# Stepwise redesign of a nanobody against a Tox-URI2 domain-containing protein

## Sequences and site

The target is the Tox-URI2 domain-containing protein from Saprospirales, possibly one domain of a longer chain. The binder is a nanobody of 125 residues. Both are numbered sequentially along the chains shown, so binder positions do not follow antibody numbering schemes.

Target sequence: MKDHGNSNRNKKPHHLYEIRDSLDDDVFKYGISHGPVDKDGYSNRMRIQVDFLNLGVKWLRFFGRIILFDIPGRKEAKRIEREHIRKHREAHGHNPRGNIKD

Starting nanobody: QVQLVESGGGSVQAGGSLRLSCAASGSTFRIYVMGWFRQAPGKEREGVAALFTDDRDTYYANSVKGRFTVSLDNAKNTVYLQMNSLKPEDTALYYCAALSRSTGNVGFSSPGAYWGQGTQVTVSA

The two are predicted to dock like this:
């Protein structure tokens, strides 16, 4: 039986990252990517998200960190991402500010 | 080279709605994220909502969650902000912003960042 869509068939290694708000020492957003990780520990997708968030301030208020590497495929990466979002919600009473889904 | 033009601002009573538009025009740079910032008098500019063009992921400031919705028309390179249930606290100058490349820089003048001139939203009690 074939999975629907390309997302279920993406078997490339993924990583889970977080973007943190240094002002309140809390997770702003969880995300996943399968792109290369640069020497400074950022992938392109997470770097763009951090750069955009910092457009409104004059300092590096937001920063990213990869928290899990080499996740096998997008399906498993999304499952782990949802689990982290859920645990954050249970601990804080709300999703991370940058994660509007469940 | 890329120009962002906002429209749709105005005055409205509390509880009302407005829809802001931001059209990108000019050179054909790839836009990776588009979104909205706002600045009230005497306050710093704050992020309101953003949409990432690769996966359509969105995020919102807590103060607008559930009331504001960001969306994108790819064919027109236009991002929208639907603002419902407006409150006096939403009064601000609203700026559209876009990022065409990652540079690791911060602040208003980051290379690869583009800003509109702003559109005023005023919500009376």
């Amino acid at each position: 039986m074939k999975d629907h869509g390309n997302s279920n068939r993406n078997k490339k290694p993924h990583h889970l990252y977080e973007i943190r708000d240094s002002l309140d020492d809390d997770v702003f957003k969880y995300g996943i990517s399968h792109g290369p990780v640069d020497k400074d520990g950022y992938s392109n997708r997470m770097r763009i998200q951090v750069d955009f968030l910092n457009l409104g301030v004059k300092w590096l208020r937001f920063f990213g960190r990869i928290i899990l590497f080499d996740i096998p495929g997008r399906k498993e990466a999304k499952r782990i991402e949802r689990e982290h979002i859920r645990k954050h919600r249970e601990a804080h009473g709300h999703n991370p500010r940058g994660n509007i889904k469940d | 080279q890329v120009q962002l033009v906002e429209s749709g601002g105005g005055s409205v009573q509390a509880g009302g709605s407005l829809r802001l538009s931001c059209a990108a025009s000019g050179s054909t740079f790839r836009i990776y994220v588009m979104g909205w910032f706002r600045q009230a008098p005497g306050k710093e500019r704050e992020g309101v909502a953003a949409l990432f063009t690769d996966d359509r992921d969105t995020y919102y400031a807590n103060s607008v969650k559930g009331r504001f919705t960001v969306s994108l028309d790819n064919a027109k390179n236009t991002v929208y902000l639907q603002m419902n249930s407006l409150k006096p606290e939403d009064t601000a100058l609203y700026y559209c912003a876009a990022l065409s490349r990652s540079t690791g820089n911060v602040g208003f003048s980051s290379p690869g960042a583009y800003w509109g001139q702003g559109t005023q939203v005023t919500v009376s009690a």

Every structure and every effect on binding described here was computed by a structure prediction model that scores interfaces; nothing was measured.

In the starting model, the nanobody covers a nonpolar patch on the target's helices, centred on F52 and L55, with I48 beside it. Binder V33, F37, A50, A97 and L99 meet the target's F52, while A113 and W115 meet L55. Basic target residues border the patch: binder D54 and D55 pair with R45, and D57 pairs with K29. Binder Y59 lies against F28, L53 and G98, next to the target's C-terminal tail. In CDR3, S102, T103 and G104 hydrogen-bond to D51.

Swaps were tried in groups, each on the best design so far, and the steps follow in order.

## Step 1: D54N/D55Y/Y59G/L99I

Three swaps fell in CDR2 and one in CDR3. D54 and D55 both formed salt bridges with the target's R45, Y59 covered F28, L53 and G98, and L99 sat against D51 and F52. With all four changed, the modelled interface deteriorated, and the start remained the best design so far. The model gave no trustworthy placement for the variant, so its new contacts cannot be described. A likely factor is the loss of both negative charges facing R45.

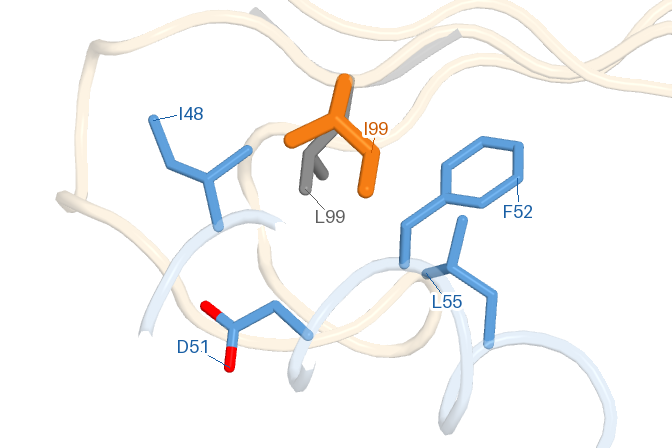
Close-up of L99I, the variant laid onto the earlier design's pose, with the old side chain gray, the new one orange and the target's I48, D51, F52 and L55 blue. Only one of the repeated predictions is pictured each time, with dashes for its possible hydrogen bonds; a bond that most other predictions lack is treated as absent in the text.

## Step 2: D55F/A97S

D55 in CDR2 paired with the target's R45, and A97 in CDR3 rested on F52. This pair of swaps was computed to be unfavorable, and the start was kept. Again the variant could not be placed reliably. Phenylalanine cannot replace aspartate's charge opposite R45, which may explain part of the loss, although A97S changed at the same time.

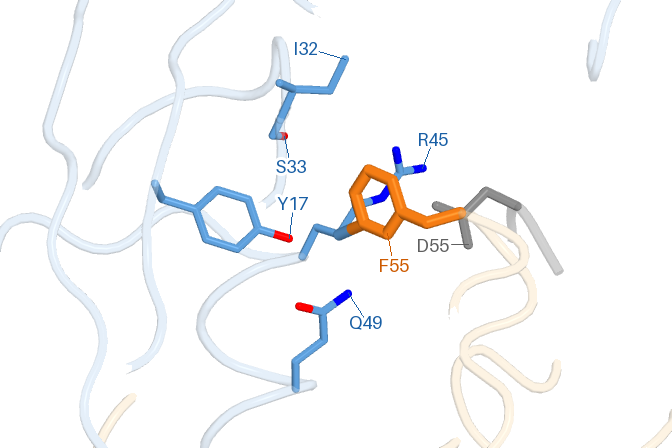
Close-up of D55F with the target's Y17, I32, S33, R45 and Q49.

## Step 3: A97I/S102D/V106W/S110W

All four positions are in CDR3. A97 touched the target's F52; S102 lay on R47 and hydrogen-bonded to D51; V106 contacted N54, W59 and L60; S110 only grazed L55. The combination was predicted to destabilize the complex, and the start stayed in place. No dependable pose emerged. One plausible problem is S102D, which would set a second acid beside the target's D51.

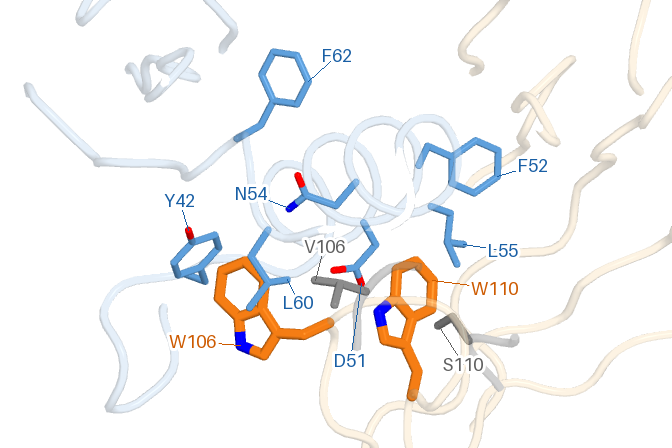
Close-up of V106W and S110W with the target's Y42, D51, F52, N54, L55, L60 and F62.

## Step 4: Y59L/G107F

Y59 in CDR2 covered the target's F28, L53 and G98. G107 in CDR3 made backbone-to-backbone hydrogen bonds with N54 and V57. Predicted binding was essentially unchanged, so neither swap was carried forward. L59 kept the three earlier contacts and added K29, while F107 turned to L60. Nonpolar bulk at position 59 seems to be enough here, without an aromatic ring.

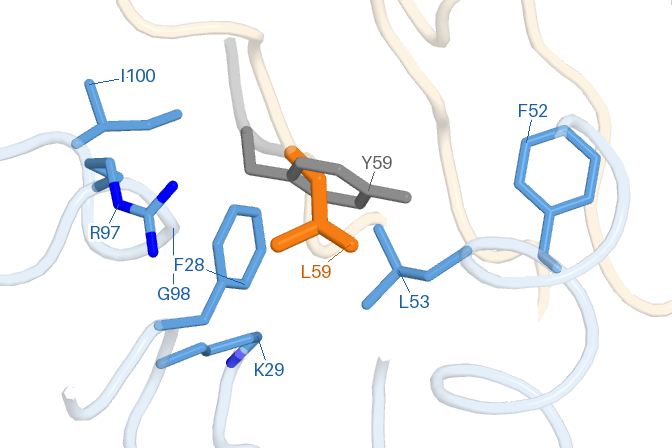
Close-up of Y59L with the target's F28, K29, F52, L53, R97, G98 and I100.

## Step 5: G35D/D55E/G104L

G35 in CDR1 lightly touched the target's F52, D55 paired with R45, and the backbone of G104 in CDR3 hydrogen-bonded to D51. By the model, this variant was less likely to bind, and the start was retained. Its position on the target was too uncertain to read. Since D55E preserves the charge, G35D may be the greater burden: it would bring an acid close to the nonpolar F52.

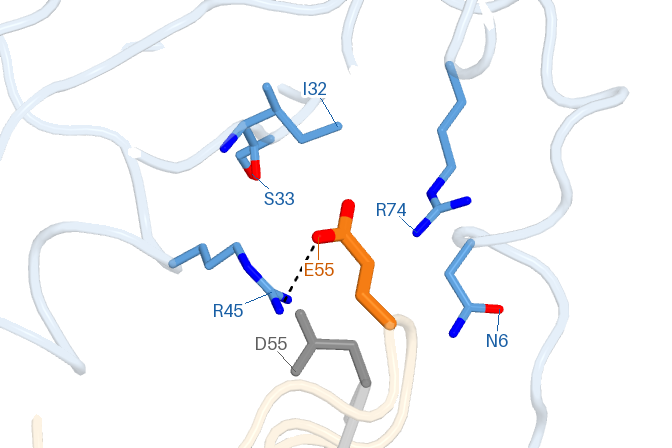
Close-up of D55E with the target's N6, I32, S33, R45 and R74.

## Step 6: Y32K/S102M

Y32 in CDR1 lay against the target's I48, and S102 in CDR3 contacted R47 and hydrogen-bonded to D51. Predicted binding was reduced with the two swaps together, and the start was kept. The model did not settle on a usable pose. Methionine lacks the hydroxyl that let serine bond to D51, a possible contributor.

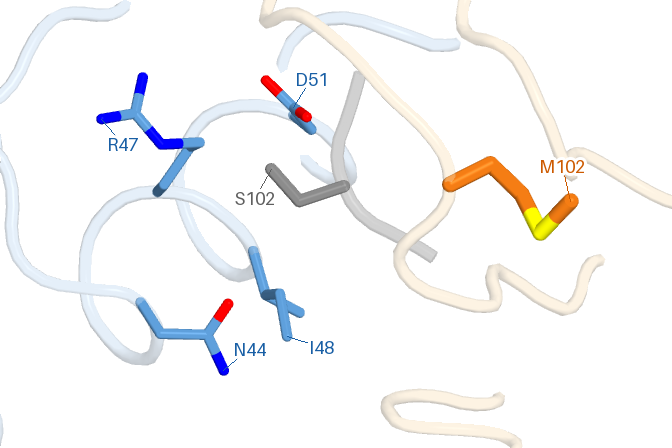
Close-up of S102M, the variant laid onto the earlier design's pose, with the target's N44, R47, I48 and D51.

## Step 7: D55E/T58E/Y59M/F108W

In CDR2, D55 paired with the target's R45, T58 just reached G98 and I100, and Y59 covered F28, L53 and G98. F108 in CDR3 shared a backbone-to-backbone hydrogen bond with L55. The interface was computed to be about as favorable as before, and the start remained the best design so far. E55 still lay on R45 but paired with R74; E58 kept its slight contacts; M59 met F28, K29 and L53; W108 reached W59 and L60. The substitutes at 55 and 59 keep the original charge and nonpolar bulk, respectively, which fits the small net effect.

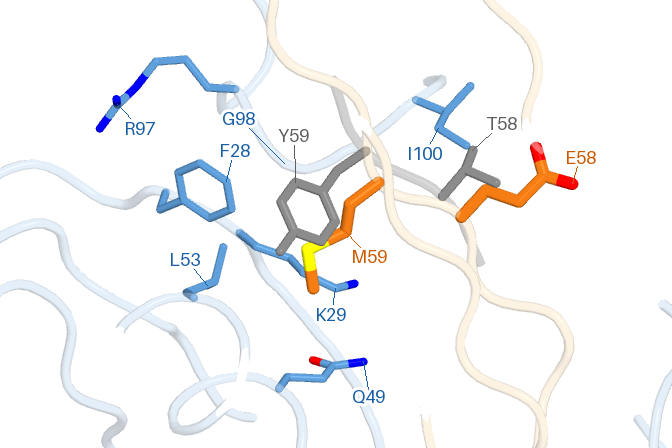
Close-up of Y59M and T58E with the target's F28, K29, Q49, L53, R97, G98 and I100.

## Step 8: R56D/L99M

R56 in CDR2 had no steady contact with the target, while L99 in CDR3 lay on D51 and F52. The modelled interface improved by a large margin, and both swaps were carried forward. The binder shifted on the target. M99 now reached I48 and L55 as well as D51 and F52, and D56 grazed I100 and K101. D55 exchanged its salt bridge with R45 for one with K29, binder F52 gained contact with K29, and D54 contacted R45, while Y59 lost G98 and N62 lost R97. Methionine's long, flexible side chain may suit the nonpolar patch, but the two swaps were not separated.

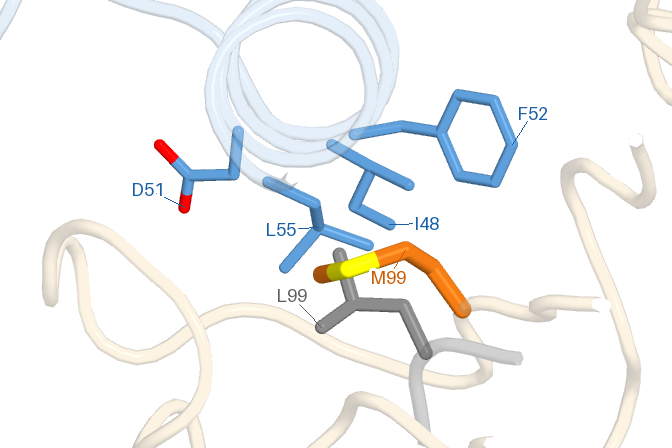
Close-up of L99M with the target's I48, D51, F52 and L55.

## Step 9: D55G/T58Y/S102M/A113E

In the shifted pose, D55 paired with the target's K29 and hydrogen-bonded to Q49, and its backbone did so to K101. T58 hydrogen-bonded to I100 through both backbone and side chain. S102 met R47, I48 and D51, and A113 lay on L55. Together the swaps were predicted to destabilize the complex strongly, and the step 8 design was kept. The pose moved again: G55 merely brushed R45, Y58 lay on I100, M102 lost steady contact, and E113 stayed on L55. D54 also lost its contacts with N6 and R45. Glycine has no side chain with which to pair with K29, a probable part of the cost.

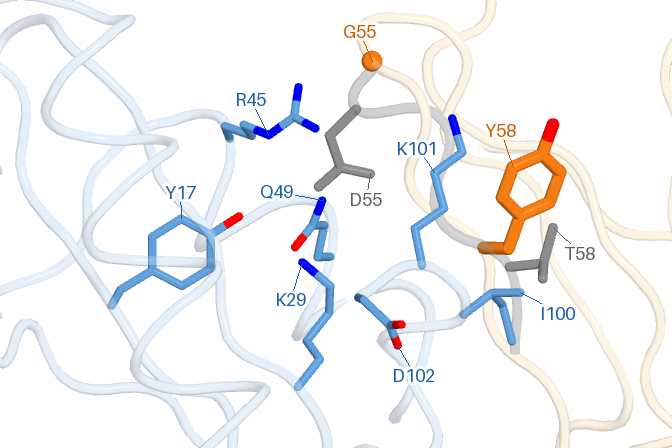
Close-up of T58Y and D55G with the target's Y17, K29, R45, Q49, I100, K101 and D102.

## Step 10: D54W/T58V/Y59E/G104H

D54 paired with the target's R45 and made a backbone hydrogen bond to N6. T58 bonded to I100, Y59 covered F28 and L53, and the backbone of G104 bonded to D51. This group was computed to be far less favorable, leaving the step 8 design in place. No reliable arrangement could be read from the model. Y59E would put a negative charge against the nonpolar F28 and L53, a likely penalty among several possible ones.

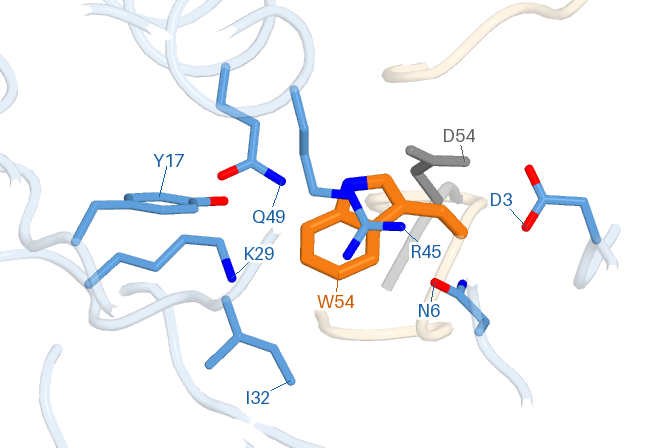
Close-up of D54W, the variant laid onto the earlier design's pose, with the target's D3, N6, Y17, K29, I32, R45 and Q49.

## Step 11: Y32V/F52V/D57T/M99G

Y32 lay on the target's I48, and binder F52 in CDR2 on K29 and Q49. D57 paired with K29 and K101 and touched N99, despite the nearby acid E81. M99 spanned I48, D51, F52 and L55. Predicted binding was greatly reduced, and nothing was carried forward. The variant had no credible placement. M99G removes the whole side chain that covered the patch, which probably hurt, but three other contacts changed too.

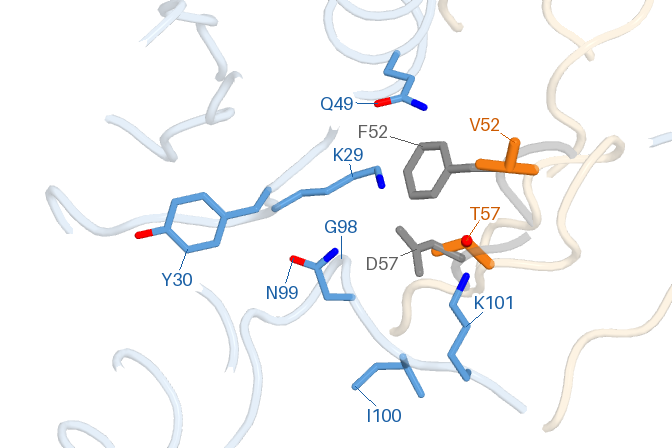
Close-up of D57T and F52V, the variant laid onto the earlier design's pose, with the target's K29, Y30, Q49, G98, N99, I100 and K101.

## Step 12: D56G/M99L/V106T/P111E

D56 grazed the target's I100 and K101, M99 spanned the nonpolar patch, V106 touched L60, and P111 in CDR3 had no steady contact. The model rated this variant much less likely to bind, so the step 8 design stood. Its pose was unresolved. The contacts do not single out a cause; D56G and M99L both altered positions changed in step 8, but two CDR3 swaps came with them.

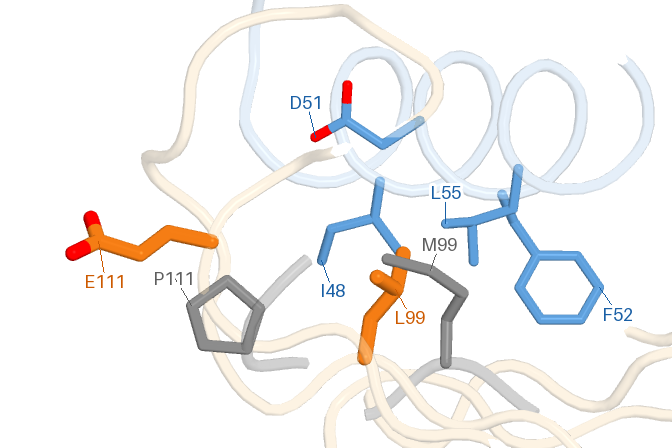
Close-up of M99L and P111E with the target's I48, D51, F52 and L55.

## Step 13: V33R/A50V/D57M/S102T

V33 in CDR1 touched the target's Q49 and F52, and A50 in CDR2 touched F52. D57 paired with K29 and K101, and S102 contacted R47, I48 and D51. The modelled interface deteriorated sharply, and the best design so far did not change. Nothing firm could be said of the new contacts. D57M gives up the charge that faced two lysines, a reasonable suspect, though V33R also brings a large charged group towards F52.

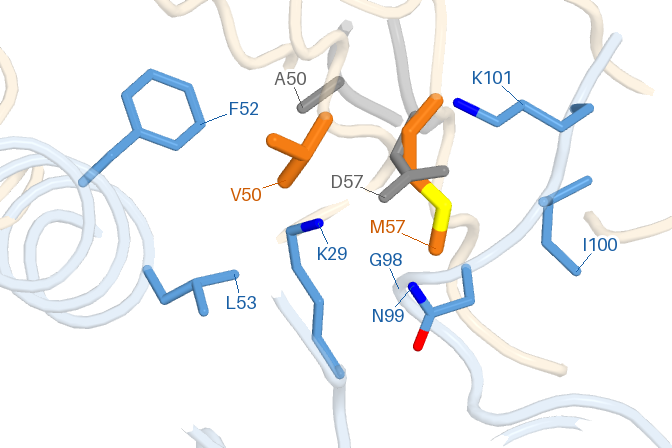
Close-up of D57M and A50V, the variant laid onto the earlier design's pose, with the target's K29, F52, L53, G98, N99, I100 and K101.

## Step 14: R30S/M99L/P111G/G112K

R30 in CDR1 and P111 and G112 in CDR3 had no steady contact with the target; M99 covered I48, D51, F52 and L55. The set was predicted to destabilize the complex by a wide margin and was dropped. The model offered no confident arrangement. M99L is the only swap at a contacting position, so leucine's shorter reach may matter, but effects from the other three cannot be excluded.

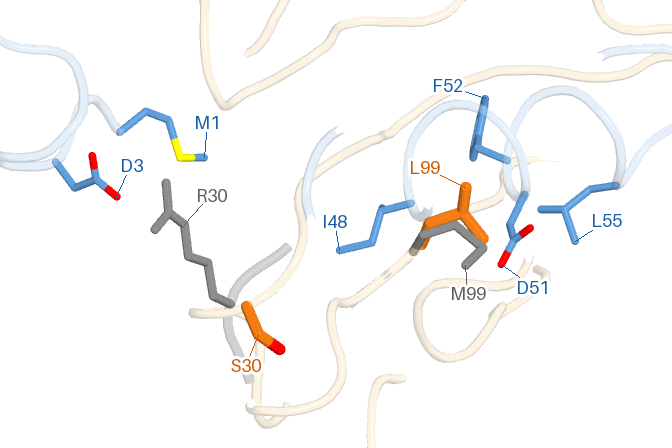
Close-up of M99L and R30S, the variant laid onto the earlier design's pose, with the target's M1, D3, I48, D51, F52 and L55.

## Step 15: F52I/D54E/M99I

Binder F52 lay on the target's K29 and Q49, D54 paired with R45 and bonded to N6 through its backbone, and M99 covered the nonpolar patch. Predicted binding was much reduced, and the step 8 design was kept. Here the pose was readable, but shifted: I52 moved to R45, E54 lost steady contact, and I99 only grazed I48. D55 lost K29, Q49 and K101, although D57 gained a salt bridge with R45. Isoleucine is shorter than methionine, which may account for the thinner cover at position 99.

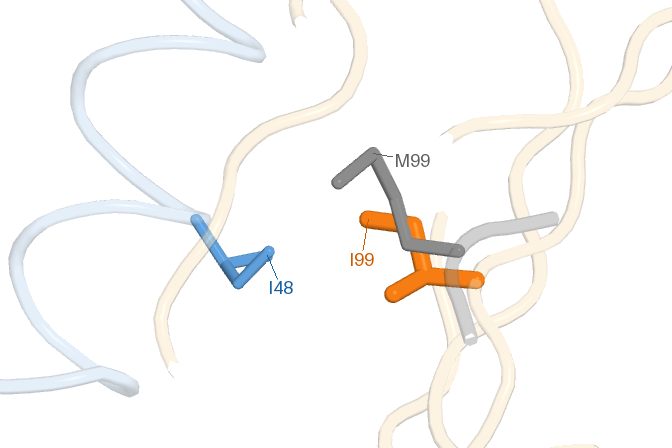
Close-up of M99I, the old binder laid onto the new pose, with the target's I48.

## Step 16: F29S/Y32D/G107T

F29 in CDR1 had no steady target contact, Y32 lay on I48, and G107 lightly touched N54, L55 and V57. Together these swaps were computed to be strongly unfavorable, and none was retained. D32 still lay on I48, while S29 and T107 had no steady contact. D55 gained a salt bridge with R45 but lost its hydrogen bond to Q49, and D57 lost its pairing with K101. These modest changes do not fully explain so large a drop.

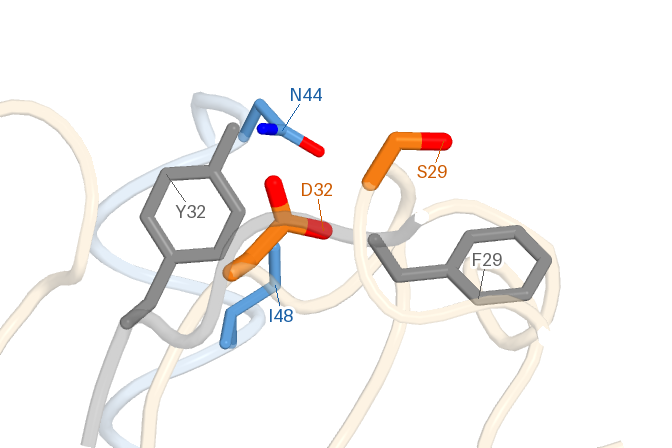
Close-up of Y32D and F29S with the target's N44 and I48.

## Step 17: Y32E/F52W/D54S/T58K

Y32 lay on the target's I48, binder F52 on K29 and Q49, D54 paired with R45, and T58 bonded to I100. The four swaps were predicted to stabilize the complex, and all were carried forward. E32 kept I48 and paired with R45. W52 added L53 and a hydrogen bond to the backbone of G98. S54 still touched R45 without a salt bridge, and K58 paired with D102 while keeping its backbone bond to I100. D57 lost its salt bridge with K29, and Y60 gained contact with D102. The new opposite-charge pairs offer a plausible reason, but no single swap can be credited.

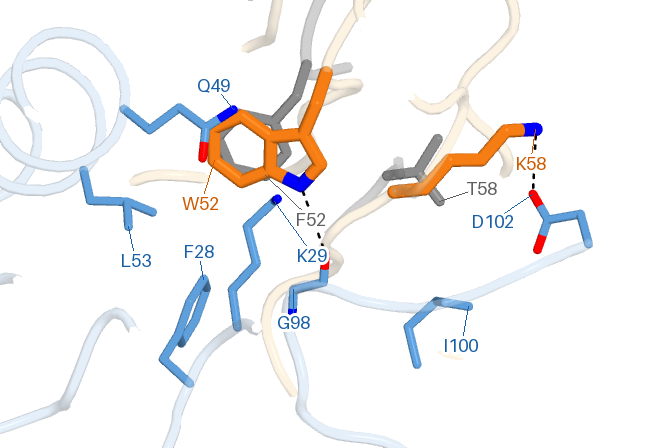
Close-up of F52W and T58K with the target's F28, K29, Q49, L53, G98, I100 and D102.

## Step 18: D56F/Y59F

D56 grazed the target's I100 and K101, and Y59 lay on F28 and R97. Neither gain nor loss of note was predicted, and the step 17 design was kept. F56 still brushed I100, and F59 held the same two contacts as tyrosine. The ring at 59 seems to matter more than its hydroxyl in this setting.

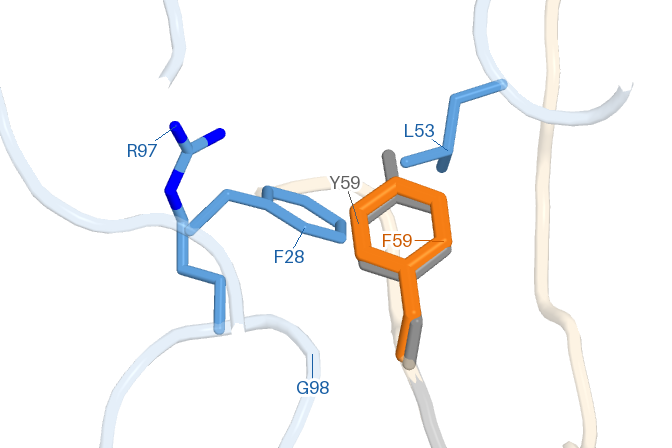
Close-up of Y59F with the target's F28, L53, R97 and G98.

## Step 19: V33A/W52F/G112K

V33 touched the target's F52. W52 lay on K29, Q49 and L53 and hydrogen-bonded to the backbone of G98. G112 had no steady contact. The modelled interface improved, and all three swaps were carried forward. A33 stayed on F52, F52 of the binder kept K29, Q49 and L53, and K112 remained free of the target. S54 and D55 gained hydrogen bonds to Q49, and D57 touched K29, while E32 lost its salt bridge with R45 and A97 lost F52. The smaller side chains may let neighbours settle closer, but the contacts do not show which swap mattered.

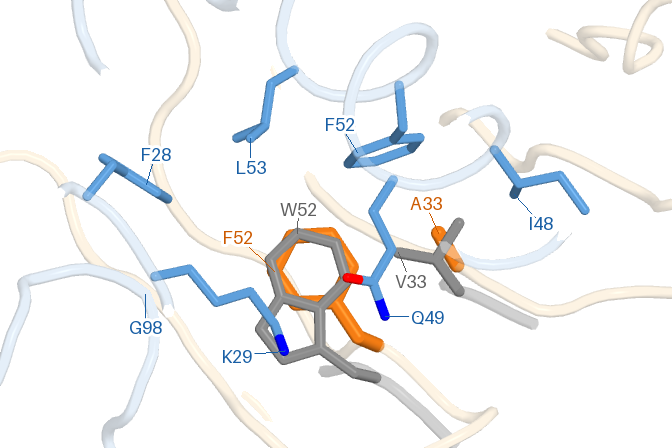
Close-up of W52F and V33A with the target's F28, K29, I48, Q49, F52, L53 and G98.

## The final design

The step 19 design was the overall best, with a far more favorable predicted interface than the start. It differs by Y32E, V33A, D54S, R56D, T58K, L99M and G112K; position 52 is phenylalanine again.

Final nanobody: QVQLVESGGGSVQAGGSLRLSCAASGSTFRIEAMGWFRQAPGKEREGVAALFTSDDDKYYANSVKGRFTVSLDNAKNTVYLQMNSLKPEDTALYYCAAMSRSTGNVGFSSPKAYWGQGTQVTVSA

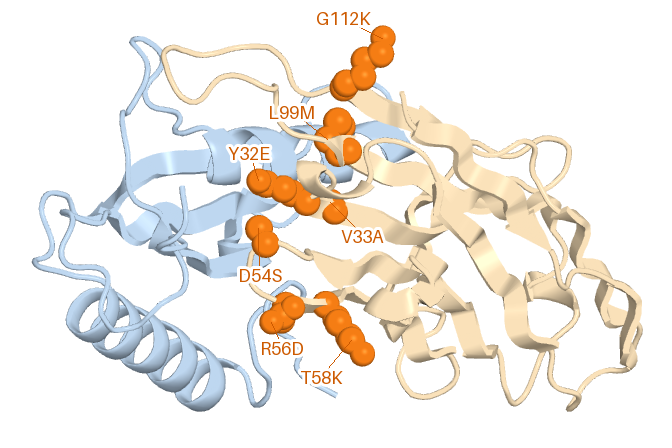
The whole final complex, with the target pale blue, the binder pale orange and the side chains that differ from the start shown as orange spheres.

## What this target wants from a binder

The predictions favor nonpolar cover over the target's I48, F52 and L55. In the final model M99 spans all three, helped by A33, F37 and A50 on F52 and by A113 and W115 on L55. Methionine looks best at 99: leucine, isoleucine and glycine appeared only in losing groups once it was in place, though never alone. Position 33 accepts a small nonpolar residue, whereas arginine came in a losing group.

Position 52 favors an aromatic side chain. Phenylalanine and tryptophan both featured in strong designs, while valine and isoleucine accompanied large losses. Position 59 needs nonpolar bulk against F28 and L53: leucine, methionine and phenylalanine were all tolerated, but groups with glycine or glutamate fell.

The basic residues K29 and K101 call for acids at 55 and 57. At 55, glutamate was tolerated in one group and not in another, and uncharged replacements always came with losses. At 57, threonine and methionine did too. Lysine at 58 suits the acidic D102, and serine at 54 can serve without a charge, since its backbone still bonds to N6. At 32, glutamate belongs to the best design, yet aspartate did not rescue its group, so a negative charge alone is not a rule.

What to avoid, on this evidence, is charge pressed against the nonpolar patch, loss of the acids facing the lysines, and trimming of the side chains at 52, 59 and 99. Most swaps were tested in company, so these remain preferences of the model, to be checked one at a time and then by experiment.